Designing an antibody against a RimI-like enzyme

The starting design is an antibody Fv modelled against a ribosomal protein S18 acetylase RimI-like enzyme from Pseudoteredinibacter.

Target: MPNRKVHECHLDELNEAHWSLMLMADPDREVISNYLPDCRIFSVNTNGSPIALALLLGAESAYGKKLALSEGEAELINIAVILEQQGKGLAKQLIQHCIEVGRQDGLRSLWIGTGNSSLSQLALYQKMGFRLHHIVPDYFSEYPETIIENGIECLDMLRLQLRFECEVSDVRTEN

Starting design: VH: EVQLVESGGGLVQPGKSLKLSCEASGFTFSRYAMHWVRQAPGRGLESVAYIRYDGLIKKYADAVKGRFTVSRDNAKNLLFLQMNILKSEDTAMYYCARLLSPDDYWGQGTMVTVSS VL: DIQMTQSPSSLPASLGDRVTINCQASQDLLDSLNWYQQKPGKAPKLLIYYVDYLADGVPSRFSGSGSGRDSSFTISSLESEDIGSYYCQQSRQLLFTFGPGTKLEIK

Backbone model:
């Protein structure tokens, strides 16, 4: 695998390549513009150009409070990989980095959302320690275009949570 | 260019105190957790302390709890390790580190020798 | 705390050998496992992070694998500059912990 280093970006470094990535995950530029200034921004670059991007939004930010994130929570609100580089572990690398950041920041939990039709993302997130928490039914039904993935209409938002309180005393024993 | 430079090591008698410093440059120090890691001569690496970016959460190895205190001055880009009631088993090279893979940065270390 | 073990503790090998170092954790690391190289008198250097990602500038003869509690580190063809000590390290929970190390020596 090529050596790929995660770079934390300042807001003033962002160009149209970064915007193209963010719009792949969230096609509403106005919505992105509202949360982007409140995010930590992580990229993987080739020759100074981003090939993958992740945005981490904290509960203490203005937009995080607007979303009612609880104290000690954060959300991976935007994650994208350019088409040519998909399936090469870049999303996993960025998510793992954000998990490490959250752990060292003392977060209680980290949130991520995906559509009901996004089966590979759902599998990836669970393998990384996220657990399915709840479903927001019909979240995507107000979108102007029908989204179909894996032959499945994208309708619901699946909310997954990773809890950093997985120390021995905090691990839930179901047996 | 990221740099971490430790200082304050030396020869000290058991029961005495020593304060280590680490000066950081080349990154926004106040946004990152920092670690102290030590290595006794001929031995392996041992984490000693962790401190959150804002200094409000700290964790320590059992061997140093109650004797060592980690702190930071974000305005001056300084990390500290106050070592009290030093014991011979505290003899080690002490490294300051930012341990956030893949962006690992280590200082060159400062040697602490606890001997009568 | 998560306890880390490593085997072997000492590894004499010949140039060109394939060498493998194993690491075990007391609990599932969820891929929060890194490998460090340390040369005498130097700070540790990150070689591999998140089980199998090569750090920047690390030669492709180094590789990692594993899942859950068990991980391994491999040098496909040993070179003279690879002599040193190797440590696994968990980053699954604070305080991070290191394996006891493996000293790699040329026969």
């Amino acid at each position: 695998m090529p050596n790929r280093k995660v770079h934390e970006c300042h807001l003033d470094e962002l160009n149209e390549a970064h915007w193209s990535l963010m719009l792949m995950a969230d096609p509403d530029r106005e919505v992105i513009s509202n949360y982007l200034p409140d995010c930590r921004i992580f990229s993987v670059n080739t020759n100074g150009s981003p090939i993958a991007l992740a945005l981490l939004l904290g509960a203490e930010s203005a937009y995080g409070k607007k979303l009612a994130l609880s104290e000690g929570e954060a959300e991976l609100i935007n994650i994208a990989v350019i088409l040519e580089q998909q399936g090469k572990g870049l999303a996993k690398q960025l998510i793992q980095h954000c998990i490490e950041v959250g752990r060292q920041d003392g977060l209680r939990s980290l949130w991520i959302g995906t559509g009901n039709s996004s089966l590979s993302q759902l599998a990836l997130y669970q393998k990384m320690g996220f657990r399915l928490h709840h479903i927001v039914p019909d979240y995507f039904s107000e979108y102007p275009e029908t989204i179909i993935e894996n032959g499945i209409e994208c309708l619901d938002m699946l909310r997954l949570q990773l809890r950093f309180e997985c120390e021995v005393s905090d691990v839930r024993t179901e047996n | 260019e990221v740099q971490l430079v430790e200082s304050g090591g030396g020869l000290v008698q058991p029961g005495k105190s020593l304060k280590l410093s680490c000066e950081a440059s080349g990154f926004t120090f106040s946004r990152y957790a920092m670690h102290w890691v030590r290595q006794a001569p001929g031995r392996g690496l041992e984490s000693v302390a962790y401190i959150r970016y804002d200094g409000l959460i700290k964790k320590y190895a059992d061997a140093v709890k109650g004797r060592f205190t980690v702190s930071r001055d974000n305005a001056k880009n300084l990390l500290f390790l106050q070592m009290n009631i030093l014991k011979s088993e505290d003899t080690a090279m002490y490294y300051c580190a930012r341990l956030l893979s893949p962006d690992d940065y280590w200082g060159q270390g400062t040697m602490v020798t606890v001997s009568s | 705390d998560i306890q880390m073990t490593q085997s072997p503790s000492s590894l004499p090998a010949s140039l060109g050998d394939r060498v493998t170092i194993n690491c075990q954790a007391s609990q599932d690391l969820l891929d929060s496992l890194n490998w460090y190289q340390q040369k005498p008198g130097k700070a540790p250097k990150l070689l591999i992070y998140y089980v199998d990602y090569l750090a920047d500038g690390v030669p492709s003869r180094f590789s990692g694998s594993g899942s859950g509690r068990d991980s391994s580190f491999t040098i496909s063809s040993l070179e003279s500059e690879d002599i040193g000590s190797y440590y696994c390290q968990q980053s699954r929970q604070l305080l991070f912990t290191f394996g006891p190390g493996t000293k790699l020596e040329i026969k």

Antibody residues carry H: or L: for the heavy or light chain, and unprefixed residues belong to the target. Numbering runs sequentially along each chain.

The antibody sits across a helical stretch from Lys92 to Asp105. H:Ala33, H:His35, H:Tyr50, H:Leu99 and L:Phe96 surround Gln104, while H:Leu100 rests against His97, Glu100 and Val101. Both chains also reach the target's N-terminal segment.

All structures here are computed, and each change's effect is inferred from those models rather than measured. Every round alters the best design so far, called the template.

1. Does L:Phe96Ile bind the target more tightly than the template? Prediction: no, binding is far weaker. In CDR-L3, the phenylalanine ring lies against Gln104. With isoleucine, the antibody cannot be placed reliably, suggesting that a smaller, branched side chain is a poor substitute for that flat surface.

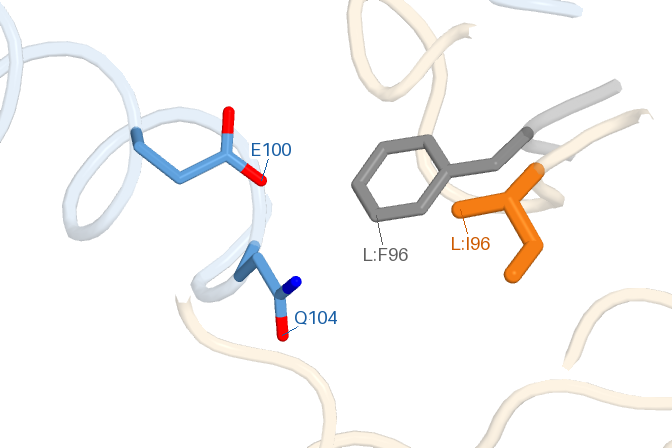
L:Phe96Ile beside Glu100 and Gln104, with the old side chain gray, the new one orange and target residues blue. Throughout, dashed lines are the polar contacts of just the one model drawn; the discussion ignores those that don't recur across predictions.

2. What does H:Ala33Ser + H:Tyr50Leu do to complex formation? Prediction: it is disfavoured. Serine in CDR-H1 trades packing against Gln104 for a hydrogen bond to its backbone. Leucine in CDR-H2 loses tyrosine's bond to that backbone and only grazes the residue. L:Ser32 also loses its bond to Gln96, so the new bond apparently cannot cover the losses.

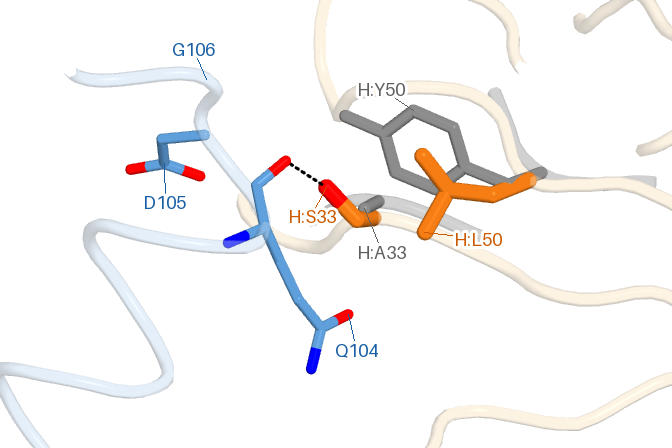
H:Ala33Ser + H:Tyr50Leu with Gln104, Asp105 and Gly106.

3. If L:Phe96Tyr is made, does binding suffer? Prediction: no, it improves. The ring still lies against Gln104, and the added hydroxyl allows hydrogen bonds to Glu100 and Gln104. The H:Ser101 backbone also gains a bond to Glu100. Tyrosine seems to suit this polar spot by adding bonds without sacrificing packing. This becomes the template.

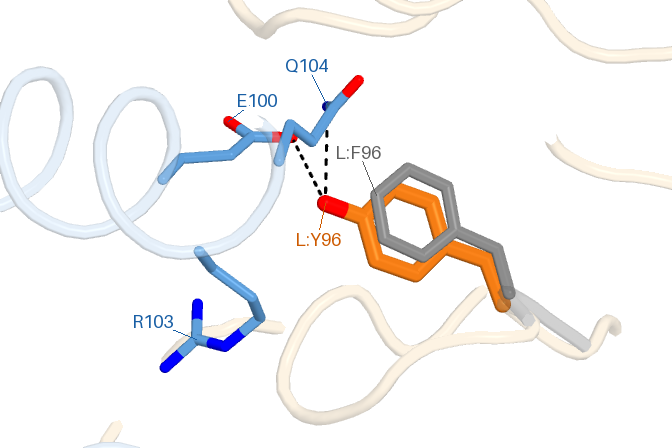
L:Phe96Tyr with Glu100, Arg103 and Gln104.

4. Does H:Arg31Trp + L:Asp31Asn bind more tightly than the template? Prediction: no, binding is much weaker. Tryptophan in CDR-H1 removes a positive charge near Arg40 and rests against Glu8 and His10. Neutral asparagine in CDR-L1, however, gives up the salt bridge to Lys92. That loss may matter, but the changes cannot be judged separately.

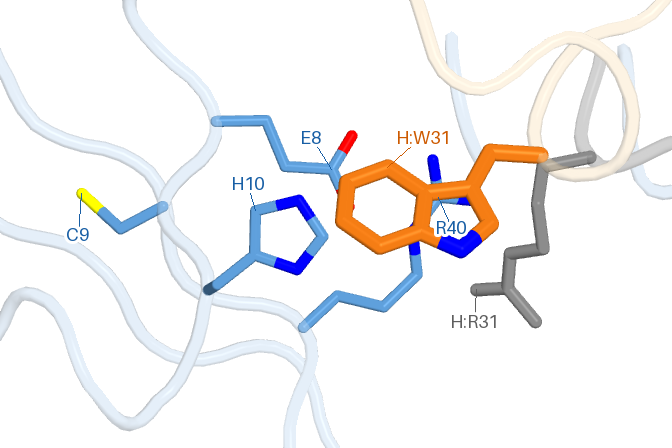
H:Arg31Trp with Glu8, His10 and Arg40.

5. How does H:Arg31Tyr + H:His35Arg + L:Tyr53Thr affect complex formation? Prediction: it is strongly disfavoured. In the template, H:Arg31 sits near Arg40, H:His35 hydrogen-bonds to Gln104, and L:Tyr53 in CDR-L2 contacts Gly89 and Gln93. The variant has no dependable pose, so crowding of Gln104 by the long arginine remains only one possibility.

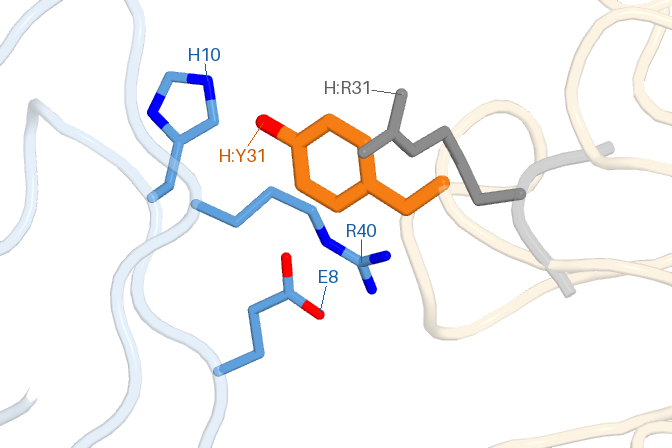
H:Arg31Tyr with Glu8, His10 and Arg40.

6. Does binding suffer with H:Pro102Asn + L:Tyr96Phe? Prediction: yes, severely. Proline in CDR-H3 nestles against Lys5 and Val6, which asparagine merely brushes. Phenylalanine keeps the ring contact with Gln104 but loses the hydroxyl's bonds. Since this undoes round 3, the reversion probably accounts for some of the drop.

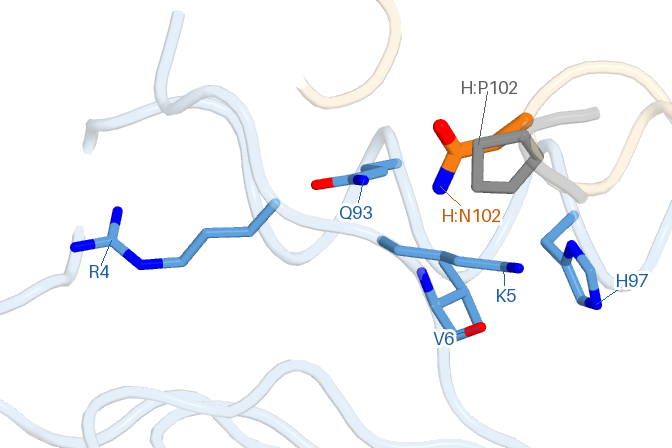
H:Pro102Asn with Arg4, Lys5, Val6 and Gln93.

7. Is L:Arg92Asp + L:Gln93Tyr + L:Leu94Tyr a tighter binder than the template? Prediction: no, a far weaker one. These CDR-L3 positions originally contact Arg103 and Glu165. The variant docks differently: L:Asp92 forms a salt bridge with Arg4, L:Tyr93 bonds to Asn47, and L:Tyr94 to Glu84 and Gln85. These new contacts apparently cannot replace the original fit.

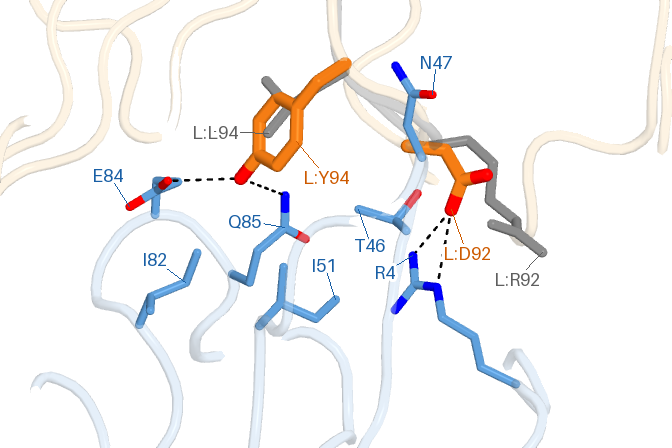
L:Leu94Tyr and L:Arg92Asp near Arg4, Thr46, Asn47 and Glu84, with the old binder laid onto the new pose.

8. What happens to complex formation with H:Leu100Phe + L:Arg92Ser? Prediction: it is heavily disfavoured. The template's leucine fits against His97, Glu100 and Val101, and the L:Arg92 backbone bonds to Arg103. A rigid ring may fit the helix poorly, but no reliable arrangement emerges to confirm that.

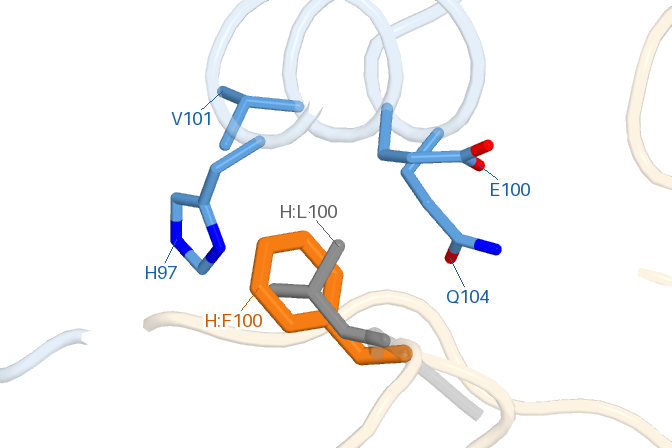
H:Leu100Phe with His97, Glu100, Val101 and Gln104.

9. If L:Asp31Glu is made, does binding suffer? Prediction: no, it holds about steady. The longer acid keeps the salt bridge to Lys92, and its backbone bonds to Gln96. Either side-chain length seems able to present the negative charge. The template keeps aspartate.

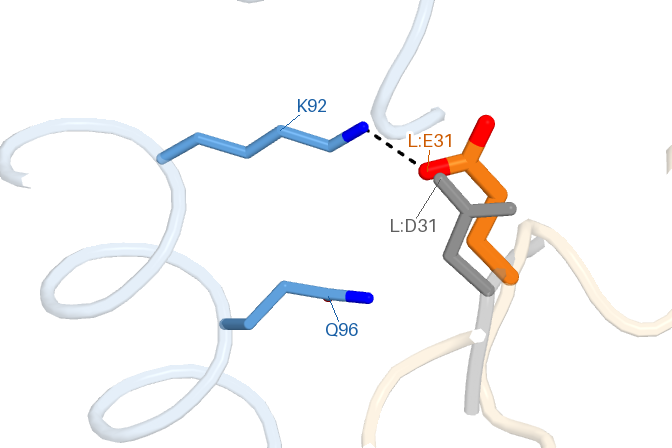
L:Asp31Glu with Lys92 and Gln96.

10. Does L:Leu54Ile + L:Arg92Phe bind more tightly than the template? Prediction: yes, it does. Phenylalanine preserves the backbone bond to Arg103 while removing a positive charge beside it. In CDR-L2, leucine only skims Asn3, and isoleucine has no lasting contact. Reduced repulsion is a plausible explanation, though neither change is tested alone. Both enter the template.

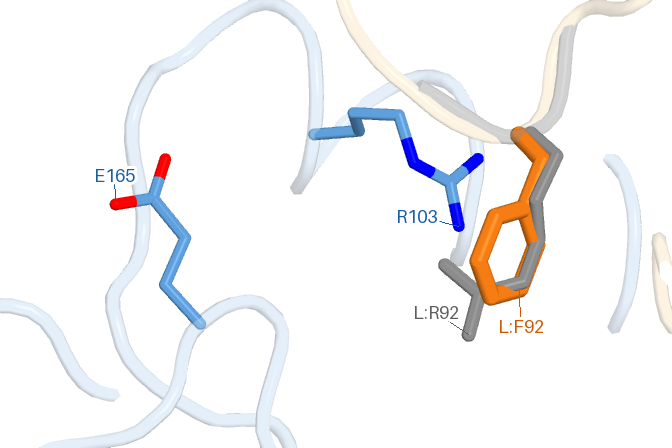
L:Arg92Phe with Arg103 and Glu165.

11. How does complex formation respond to H:Ala33Val + L:Tyr49Arg? Prediction: it is strongly disfavoured. Alanine sits against Gln104, and the framework tyrosine bonds to Gln93 and the Arg4 backbone. Valine might crowd Gln104, or arginine might be repelled by Arg4 and Lys5, but the variant's placement is too uncertain to tell.

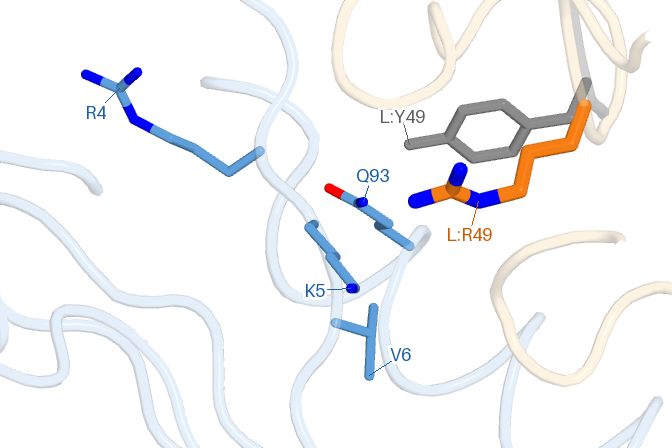
L:Tyr49Arg with Arg4, Lys5, Val6 and Gln93.

12. Does binding suffer with H:Arg52His + H:Pro102His + L:Tyr50Thr? Prediction: yes, greatly. In the template, H:Arg52 bonds to the Asp105 backbone, H:Pro102 touches Lys5 and Val6, and L:Tyr50 in CDR-L2 lies against Gln96 and His97 while bonding to Glu100. Without a trustworthy pose for the variant, contacts cannot identify the cause.

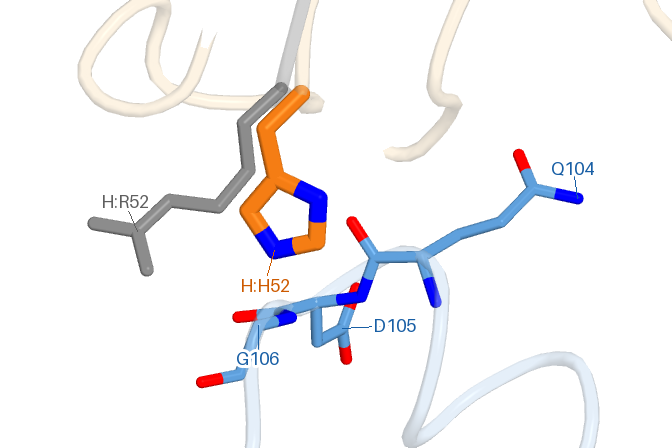
H:Arg52His near Gln104, Asp105 and Gly106, with the variant laid onto the earlier design's pose.

13. Does H:Leu99Phe + H:Leu100Ile + L:Ser91Phe tighten binding? Prediction: no, binding is weaker. The phenylalanines keep their positions' backbone bonds to Gln104 and Arg103, and L:Phe91 adds packing against Glu100. Isoleucine retains Val101 but loses leucine's contacts with His97 and Glu100. Poorer coverage of the helix by CDR-H3 may contribute.

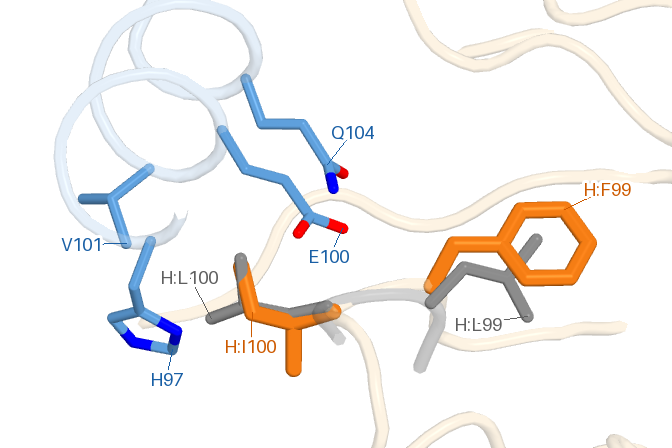
H:Leu100Ile and H:Leu99Phe with His97, Glu100, Val101 and Gln104.

14. What does H:Tyr53Thr + H:Ser101Phe do to complex formation? Prediction: it is sharply disfavoured. The CDR-H2 tyrosine leans on Asp105, and the serine's backbone bonds to His97 and Glu100. The variant finds no convincing pose. Losing a ring from one loop or forcing one into the other could be responsible.

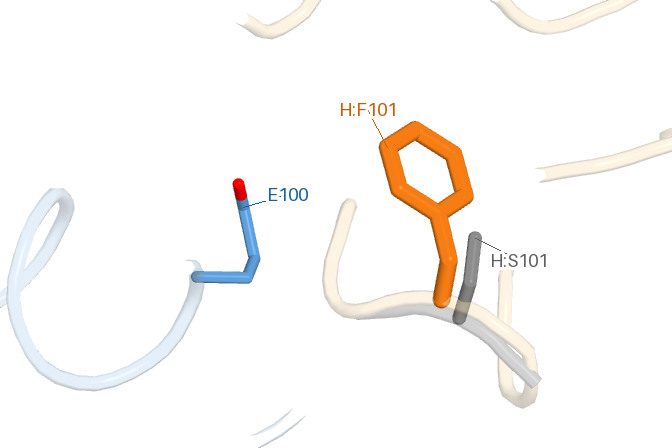
H:Ser101Phe with Glu100.

15. If H:Arg52Lys + H:Pro102Gly + L:Tyr50Ile is made, does binding suffer? Prediction: no, it improves. Lysine keeps arginine's contacts with Asp105. Glycine lets go of Lys5 and Val6, while isoleucine keeps Gln96 and exchanges His97 and Glu100 for Lys92. H:Tyr50 and H:Ser101 gain packing against Gln104 and Glu100, respectively. A more flexible CDR-H3 might settle better, but these mixed contacts do not clearly explain the gain. All three changes join the template.

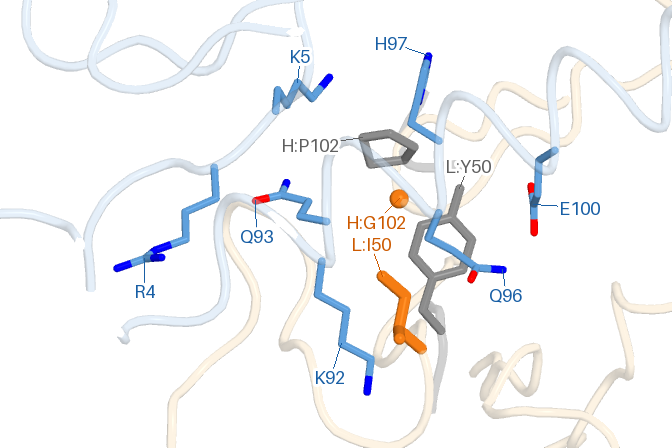
L:Tyr50Ile and H:Pro102Gly with Lys5, Lys92, Gln96, His97 and Glu100.

16. Does H:Tyr32Val + H:Tyr50Asp bind more tightly than the template? Prediction: no, binding is weaker. H:Tyr32 in CDR-H1 hydrogen-bonds to Glu8, while H:Tyr50 lies against Gln104 and bonds to its backbone. Neither replacement keeps steady contact, probably because both are too short.

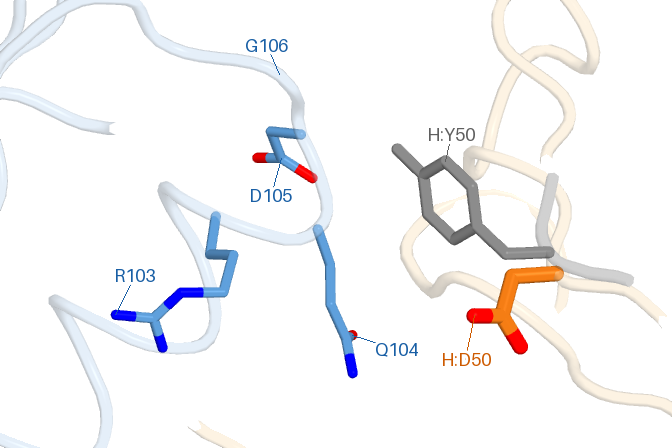
H:Tyr50Asp with Arg103, Gln104, Asp105 and Gly106.

17. How does L:Asp56Glu affect complex formation? Prediction: it is essentially unaffected. Aspartate in CDR-L2 touches Lys5. Glutamate keeps that contact and adds packing and a backbone-to-backbone bond with Asn3, but these contacts near the target's terminus seem to count for little. The template stays.

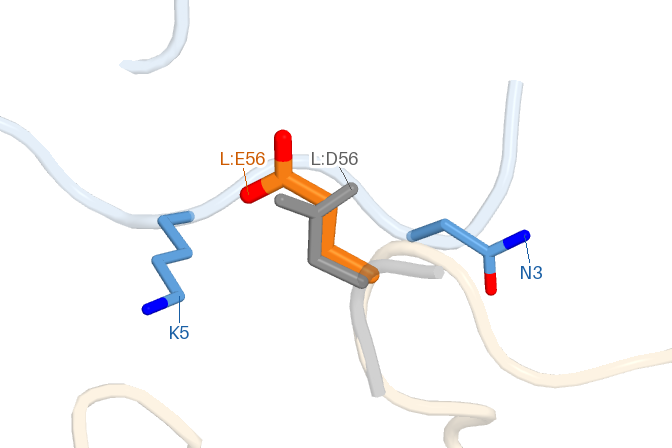
L:Asp56Glu with Asn3 and Lys5.

The best design is the template from round 15, carrying H:Arg52Lys + H:Pro102Gly + L:Tyr50Ile + L:Leu54Ile + L:Arg92Phe + L:Phe96Tyr. Its interface is confidently modelled, and it is predicted to bind far better than the start.

Final design: VH: EVQLVESGGGLVQPGKSLKLSCEASGFTFSRYAMHWVRQAPGRGLESVAYIKYDGLIKKYADAVKGRFTVSRDNAKNLLFLQMNILKSEDTAMYYCARLLSGDDYWGQGTMVTVSS VL: DIQMTQSPSSLPASLGDRVTINCQASQDLLDSLNWYQQKPGKAPKLLIYIVDYIADGVPSRFSGSGSGRDSSFTISSLESEDIGSYYCQQSFQLLYTFGPGTKLEIK

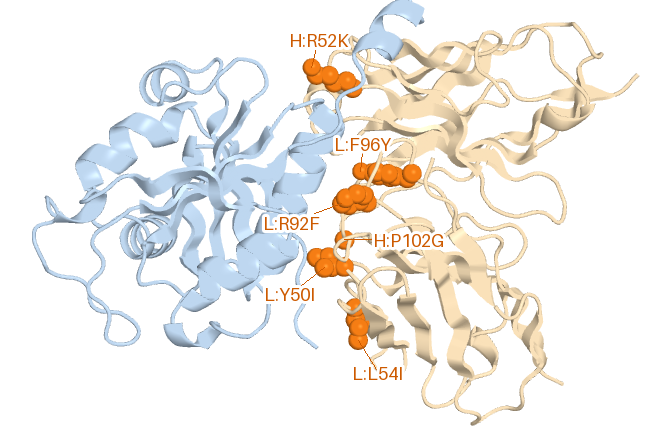
The whole final complex, with the target pale blue, the binder pale orange and side chains that differ from the start as orange spheres.

What does this target want from a binder? The predictions favour a close fit around Gln104, built from small H:Ala33, hydrogen-bonding H:His35, and the rings of H:Tyr50 and L:Tyr96. The evidence is cleanest at L:96, where tyrosine beats phenylalanine and isoleucine falls far behind.

Along the helix, the favoured designs keep H:Leu100 for packing, small H:Ser101 beside Glu100, and either acid at L:31 facing Lys92. Asp105 is met by H:Tyr53 and a long, basic side chain at H:52, and Gln93 by L:Tyr49 and L:Tyr53. Uncharged L:Phe92 beside Arg103 is favoured as part of a combination, as are H:Gly102 and L:Ile50. Removing the charge at L:92 is no guarantee, since combinations with serine or aspartate there fare badly.

The predictions discourage enlarging H:Ala33, H:His35 or H:Ser101, reshaping H:Leu100, shortening the heavy-chain tyrosines that meet the target, and dropping the Lys92 salt bridge. Those warnings come from combined changes, so each is less certain than the preference for tyrosine at L:96.